Client: A phenylalanine sits on one of the target's helices, beside a run of strand residues. This is the site I want to bind, on an archaeal DUF211 domain-containing protein.

Target: MAKGLIRIVLDILKPHEPTLPYFAKFLSEVNGVEGVNITLMEIDKETENIKVTMQGNDLNFEEISNAIEQYGGSIHSVDEVVAGKTMVEEVTTPQD

Starting minibinder: MVLSEEEKEEKIEEIIEKKERRMERAEEKFERSIEVFEEVMEELEEDPEEYPNAREQLYLMMGYAVKNFFKTMEELKEQMAEEIANV

Consultant: That is the target's Phe61, and the binder's second helix lies against it. The first helix crosses the target strand from His76 to Val81. Every structure and binding verdict here comes from prediction, not measurement. Each mutant is compared with the parent, the best design so far.

Client: What does S33T do in the binder's first helix?

Consultant: It is predicted to bind far worse. Threonine keeps serine's hydrogen bond to the target's Val78 backbone and adds nonpolar contact with that residue. The extra methyl may be awkward so close to the strand.

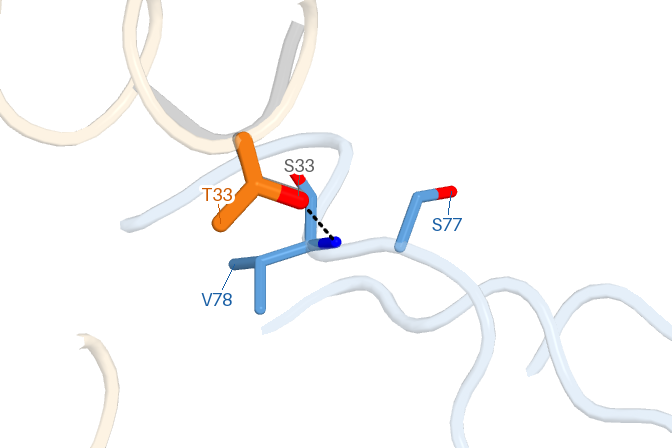
S33T beside Ser77 and Val78, with the old side chain gray, the new one orange and target residues blue. Here and below, any dashes link polar atoms that lie close in one sampled model; the text goes by what most predictions agree on, which may be fewer bonds.

Client: And Q57E, in the second helix?

Consultant: Predicted affinity is much lower. Gln57 touches the target's Leu5 and Asn60 and hydrogen-bonds to the backbone of Phe61 and Glu62. Glutamate keeps all but the Glu62 bond, while the binder's Val36 loses the target's Val78. These changes hardly explain so large a drop.

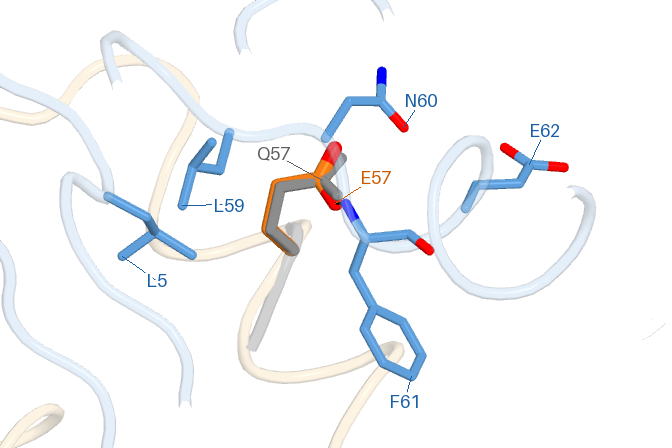
Q57E with the target's Leu5, Asn60, Phe61 and Glu62.

Client: How about V40F?

Consultant: The modelled interaction gets weaker. Val40, in the first helix, rests on the target's Val81. The ring also reaches Leu5 and Ala83, but the binder's Ala54 loses Leu5, suggesting that the added bulk displaces a neighbor.

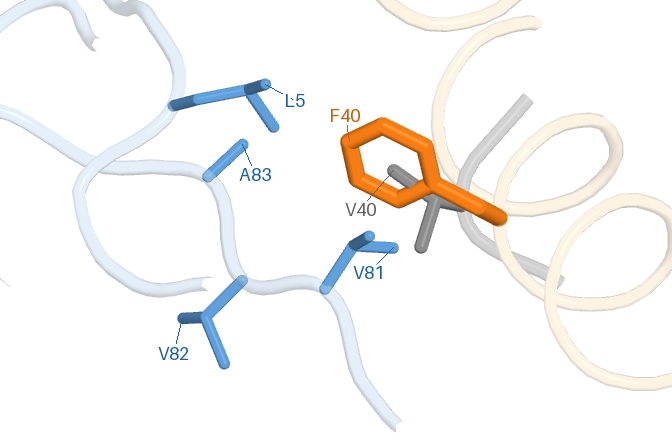
V40F with the target's Leu5, Val81 and Ala83.

Client: What about Ala54 itself, with A54I?

Consultant: That is predicted to destabilize the complex greatly. Isoleucine adds the target's Gly4 and Ala83 to alanine's Leu5 contact. Further along the second helix, though, Gln57 leaves the target's Asn60 and Tyr64 loses its hydrogen bond to the Ile75 backbone. The branched side chain may prop the helix away.

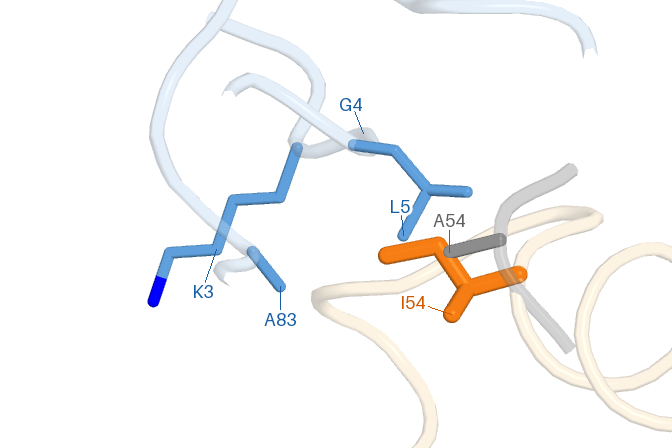
A54I with the target's Gly4, Leu5 and Ala83.

Client: How does S33D fare?

Consultant: It is predicted to be strongly deleterious, and no reliable binding arrangement emerges. A carboxylate probably suits the close approach to the target's Val78 backbone less well than serine's small, neutral hydroxyl.

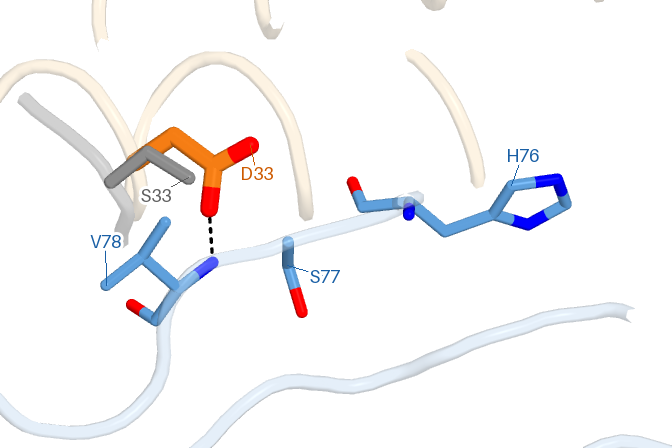
S33D near the target's His76, Ser77 and Val78.

Client: What happens with Y64I?

Consultant: Predicted affinity is about the same. Tyr64 lies against the target's Phe61, Ser65 and Ile75, hydrogen-bonding to Glu69 and the Ile75 backbone. Isoleucine keeps just the nonpolar contacts with Phe61 and Ile75. Those may suffice, although gains elsewhere, including a backbone bond from the binder's Glu50 to the target's Lys3, could compensate.

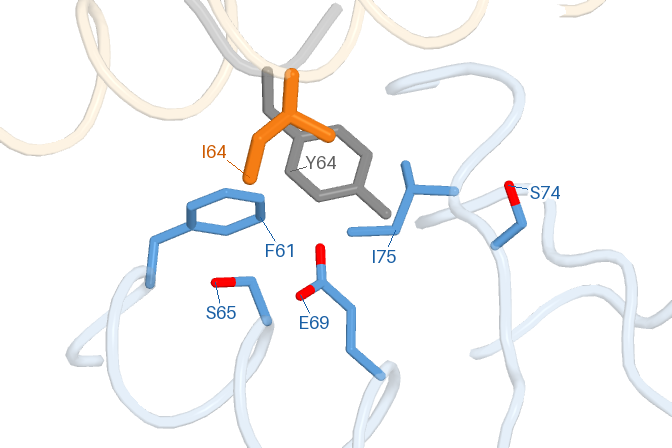
Y64I with the target's Phe61, Ser65, Glu69 and Ile75.

Client: And M61E?

Consultant: The modelled interaction gets far weaker, and the binder's placement becomes uncertain. Its Met61, in the second helix, sits among the target's Phe61, Val78 and Val81. Burying a charge in that hydrophobic patch would likely be costly.

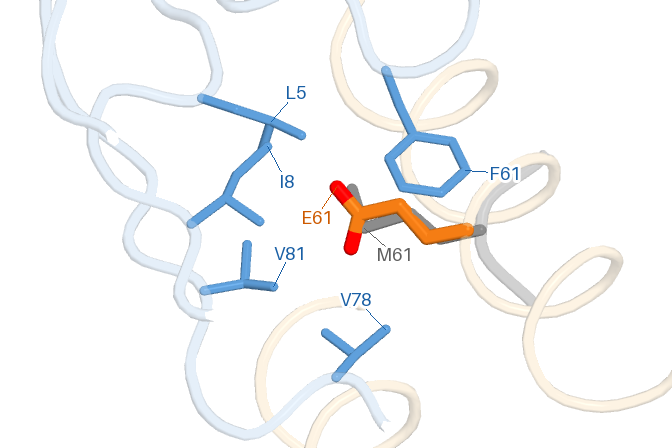
M61E with the target's Phe61, Val78 and Val81.

Client: What does S33G give?

Consultant: This mutant is predicted to bind much worse. Without the hydroxyl, the bond to the target's Val78 backbone disappears and only a glancing contact remains. The binder's Tyr64 also loses its Ile75 bond. Glycine may additionally loosen the helix.

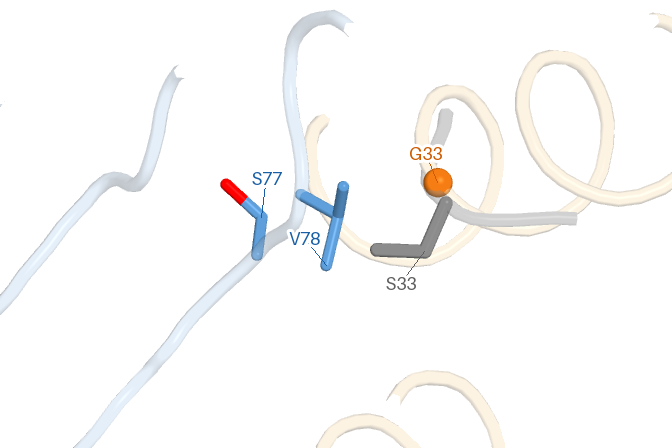
S33G beside the target's Ser77 and Val78.

Client: Next door, R32Y?

Consultant: Predicted affinity falls sharply. Tyrosine keeps arginine's contact with the target's Asp79 and adds a hydrogen bond to its backbone. However, the binder's Val36 loses Val78 and Asp79, and Tyr64 loses its Ile75 bond. The ring may shift the helix, and it removes a positive charge near an acid.

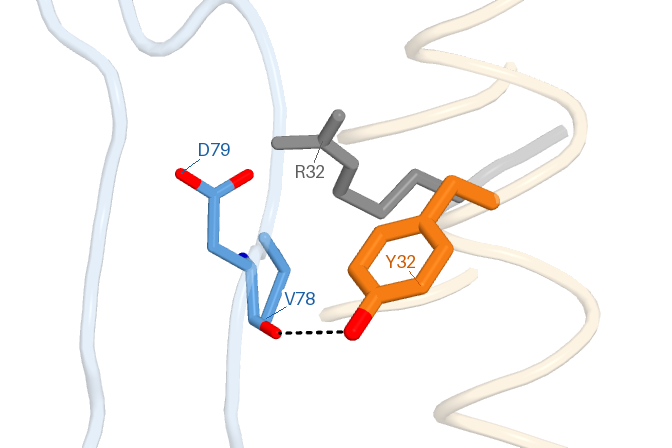
R32Y with the target's Val78 and Asp79.

Client: How about Q57T?

Consultant: It is predicted to be highly deleterious. Threonine touches the target's Leu5 and Phe61, but gives up Asn60 and glutamine's backbone hydrogen bonds. It may be too short to bond there.

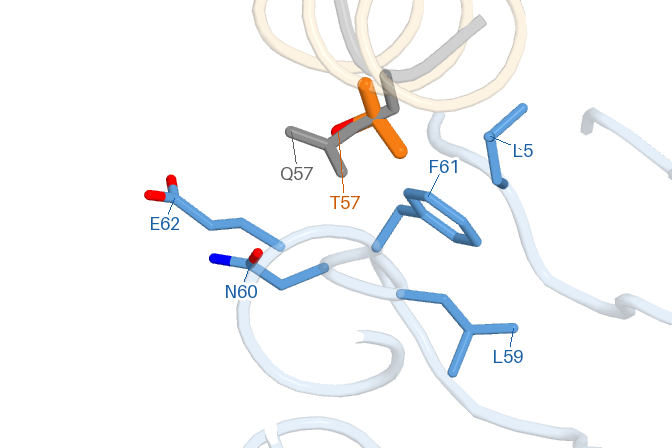
Q57T with the target's Leu5, Asn60, Phe61 and Glu62.

Client: And Q57D?

Consultant: That mutation is predicted to be neutral. Aspartate touches the target's Phe61 and keeps the bond to its backbone, losing Leu5, Asn60 and Glu62. Elsewhere, the binder's Glu50, Pro52 and Leu58 gain contacts with Lys3, Ala2 and Val81, perhaps compensating. Neither charge nor length alone accounts for the results here, and the Phe61 bond is no guarantee, since glutamate keeps it too.

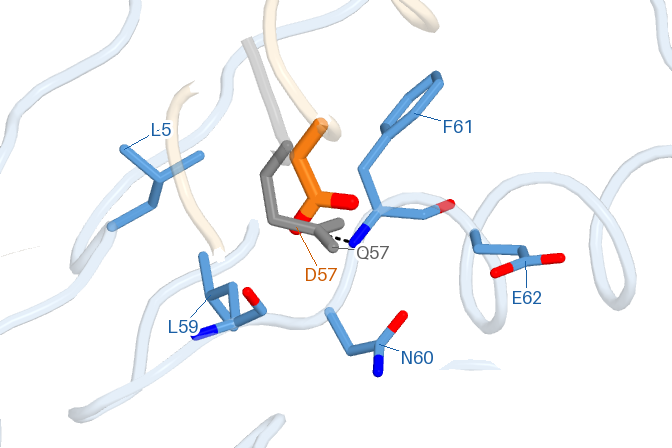
Q57D with the target's Leu5, Asn60, Phe61 and Glu62.

Client: What about P52A, early in the second helix?

Consultant: It is predicted to bind better, so it becomes the parent. Proline has no consistent target contact, and alanine only brushes the target's Ala2 and Lys3. Its neighbors do more: Glu50 forms a backbone-to-backbone bond with Lys3, and Asn53 touches Ala2 and bonds to its backbone. Removing proline's rigid ring may let this stretch settle against the target's N-terminus, outweighing the loss of Arg32's Asp79 contact and Tyr64's Ile75 bond.

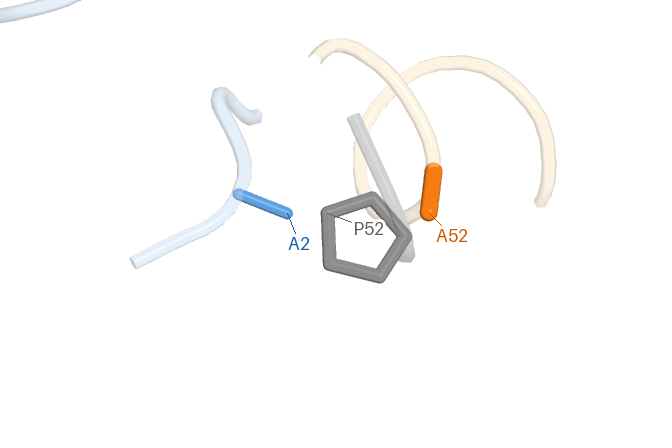
P52A near the target's Ala2.

Client: On that parent, what does N53D do?

Consultant: The modelled interaction is essentially unchanged. Aspartate loses asparagine's hold on the target's Ala2 and sits near the like-charged Asp58. That suggests the Asn53 contacts are dispensable.

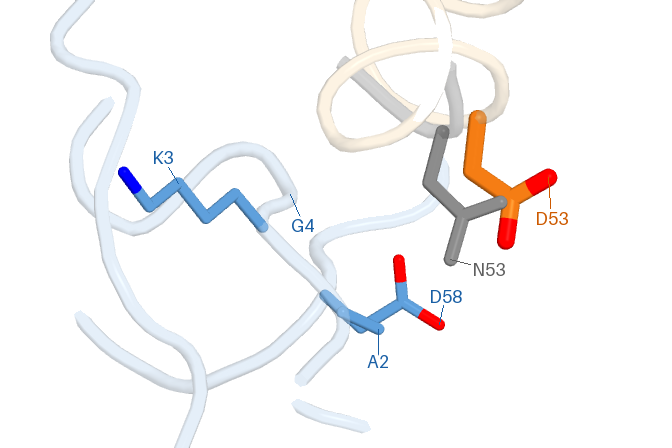
N53D with the target's Ala2 and Asp58.

Client: And Y64L?

Consultant: It is predicted to bind about as well. Like isoleucine, leucine keeps the target's Phe61 and Ile75 while dropping Ser65 and Glu69. Contacts elsewhere shift both ways, but together these mutants suggest that hydrophobic coverage matters more here than tyrosine's hydroxyl.

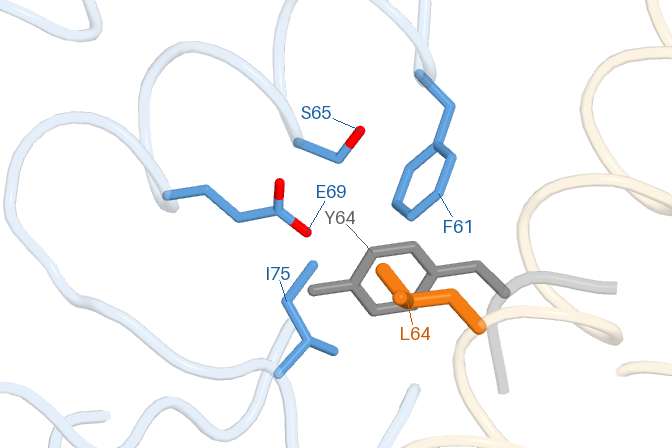
Y64L with the target's Phe61, Ser65, Glu69 and Ile75.

Client: How does Y51K fare?

Consultant: Predicted affinity is lower. Tyr51, at the start of the second helix, lies against the target's Lys3 and Ala83, whereas lysine only grazes Lys3. The binder's Glu50 also loses its salt bridge to Lys3. Replacing a broad ring with a positive charge beside another lysine plausibly unsettles this corner.

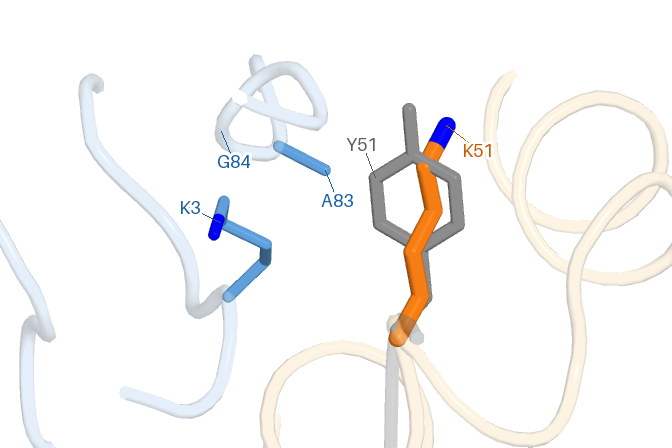
Y51K with the target's Lys3 and Ala83.

Client: What about E50W?

Consultant: It is predicted to be neutral. Tryptophan cannot form glutamate's salt bridge with the target's Lys3, but it still leans on that residue and preserves the backbone bond.

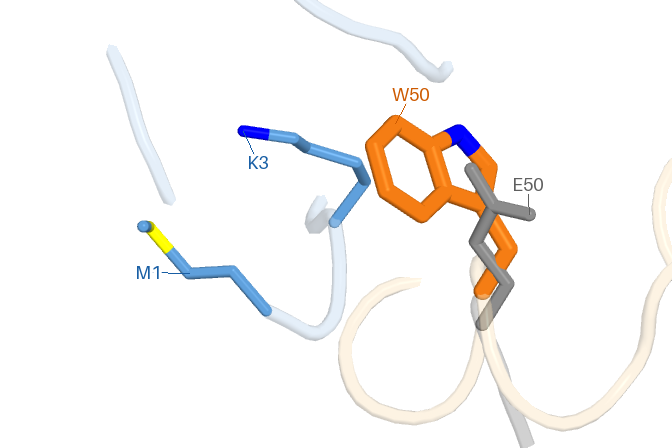
E50W with the target's Met1 and Lys3.

Client: And E50F?

Consultant: Predicted affinity again holds level. Phenylalanine keeps the same Lys3 contacts as tryptophan, and the binder's Asn53 adds a backbone bond to that target residue. The salt bridge appears optional when a ring takes its place.

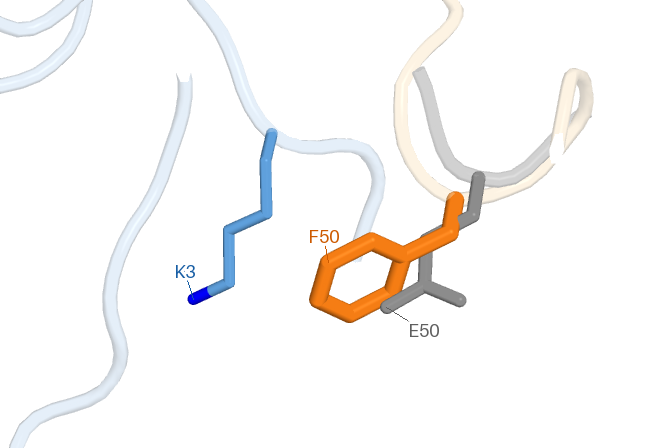
E50F beside the target's Lys3.

Client: What happens with S33K?

Consultant: It is predicted to destabilize the complex severely, leaving no trustworthy model of the bound state. Lysine is probably too long for the space where serine meets the target's Val78. All the substitutions here are consistent with a tight spot suited to a small hydroxyl.

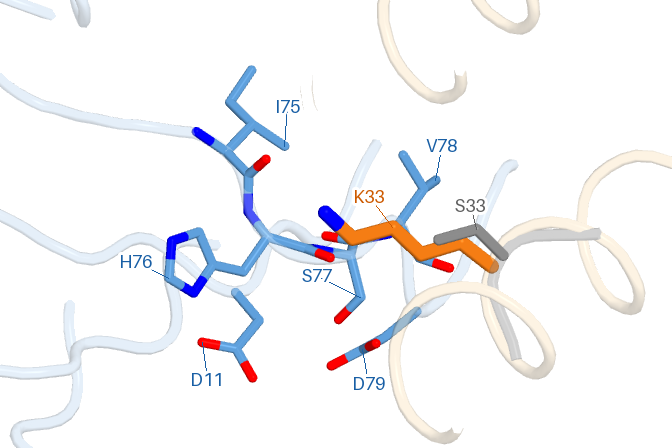
S33K laid onto the earlier design's pose, near the target's Ser77, Val78 and Asp79.

Client: And N68Q, further along the second helix?

Consultant: The modelled interaction gets stronger, and the mutation is kept. Asparagine hydrogen-bonds to the target's Ile75 backbone, while glutamine only skims Ser74, Ile75 and His76. The binder's Tyr64 regains its Ile75 bond, but that also happens with Y51K, so the contacts don't fully explain the gain.

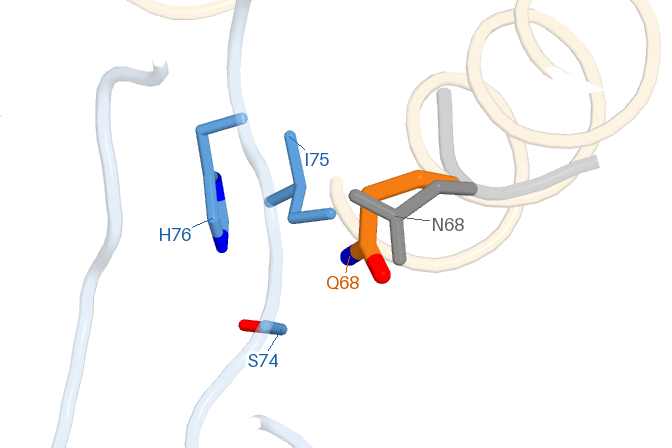
N68Q with the target's Ser74, Ile75 and His76.

Client: Which design comes out best?

Consultant: P52A/N68Q, which is predicted to bind far better than the starting design, with a confidently modelled interface.

Final sequence: MVLSEEEKEEKIEEIIEKKERRMERAEEKFERSIEVFEEVMEELEEDPEEYANAREQLYLMMGYAVKQFFKTMEELKEQMAEEIANV

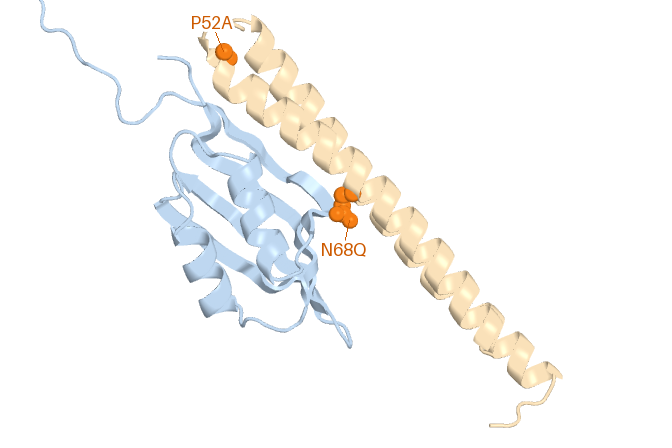
The final complex, with the target pale blue, the binder pale orange and the side chains changed by P52A/N68Q as orange spheres.

Client: So what does this target want from a binder?

Consultant: The predictions favor hydrophobic coverage of its Phe61, Val78 and Val81, supplied by the binder's Met61, Val36 and Val40, with Ser33 bonding to the Val78 backbone. They favor compact side chains at binder positions 40 and 54, arginine over tyrosine at 32, and Tyr51 against the target's Lys3 and Ala83. Position 57 takes glutamine or aspartate, but not glutamate or threonine. Alanine is preferred to proline at 52, and glutamine to asparagine at 68, though neither makes much contact itself.

There is latitude at 64 for tyrosine, leucine or isoleucine, at 50 for glutamate or an aromatic ring, and at 53 for asparagine or aspartate. The predictions argue against replacing Ser33, putting an acid at 61 or a lysine at 51, and adding bulk at 40 or 54 merely to touch more of the target. In the final model, the binder's Arg25 and Lys29 also form salt bridges with the target's Glu42 and Asp11, but no mutant tests their worth.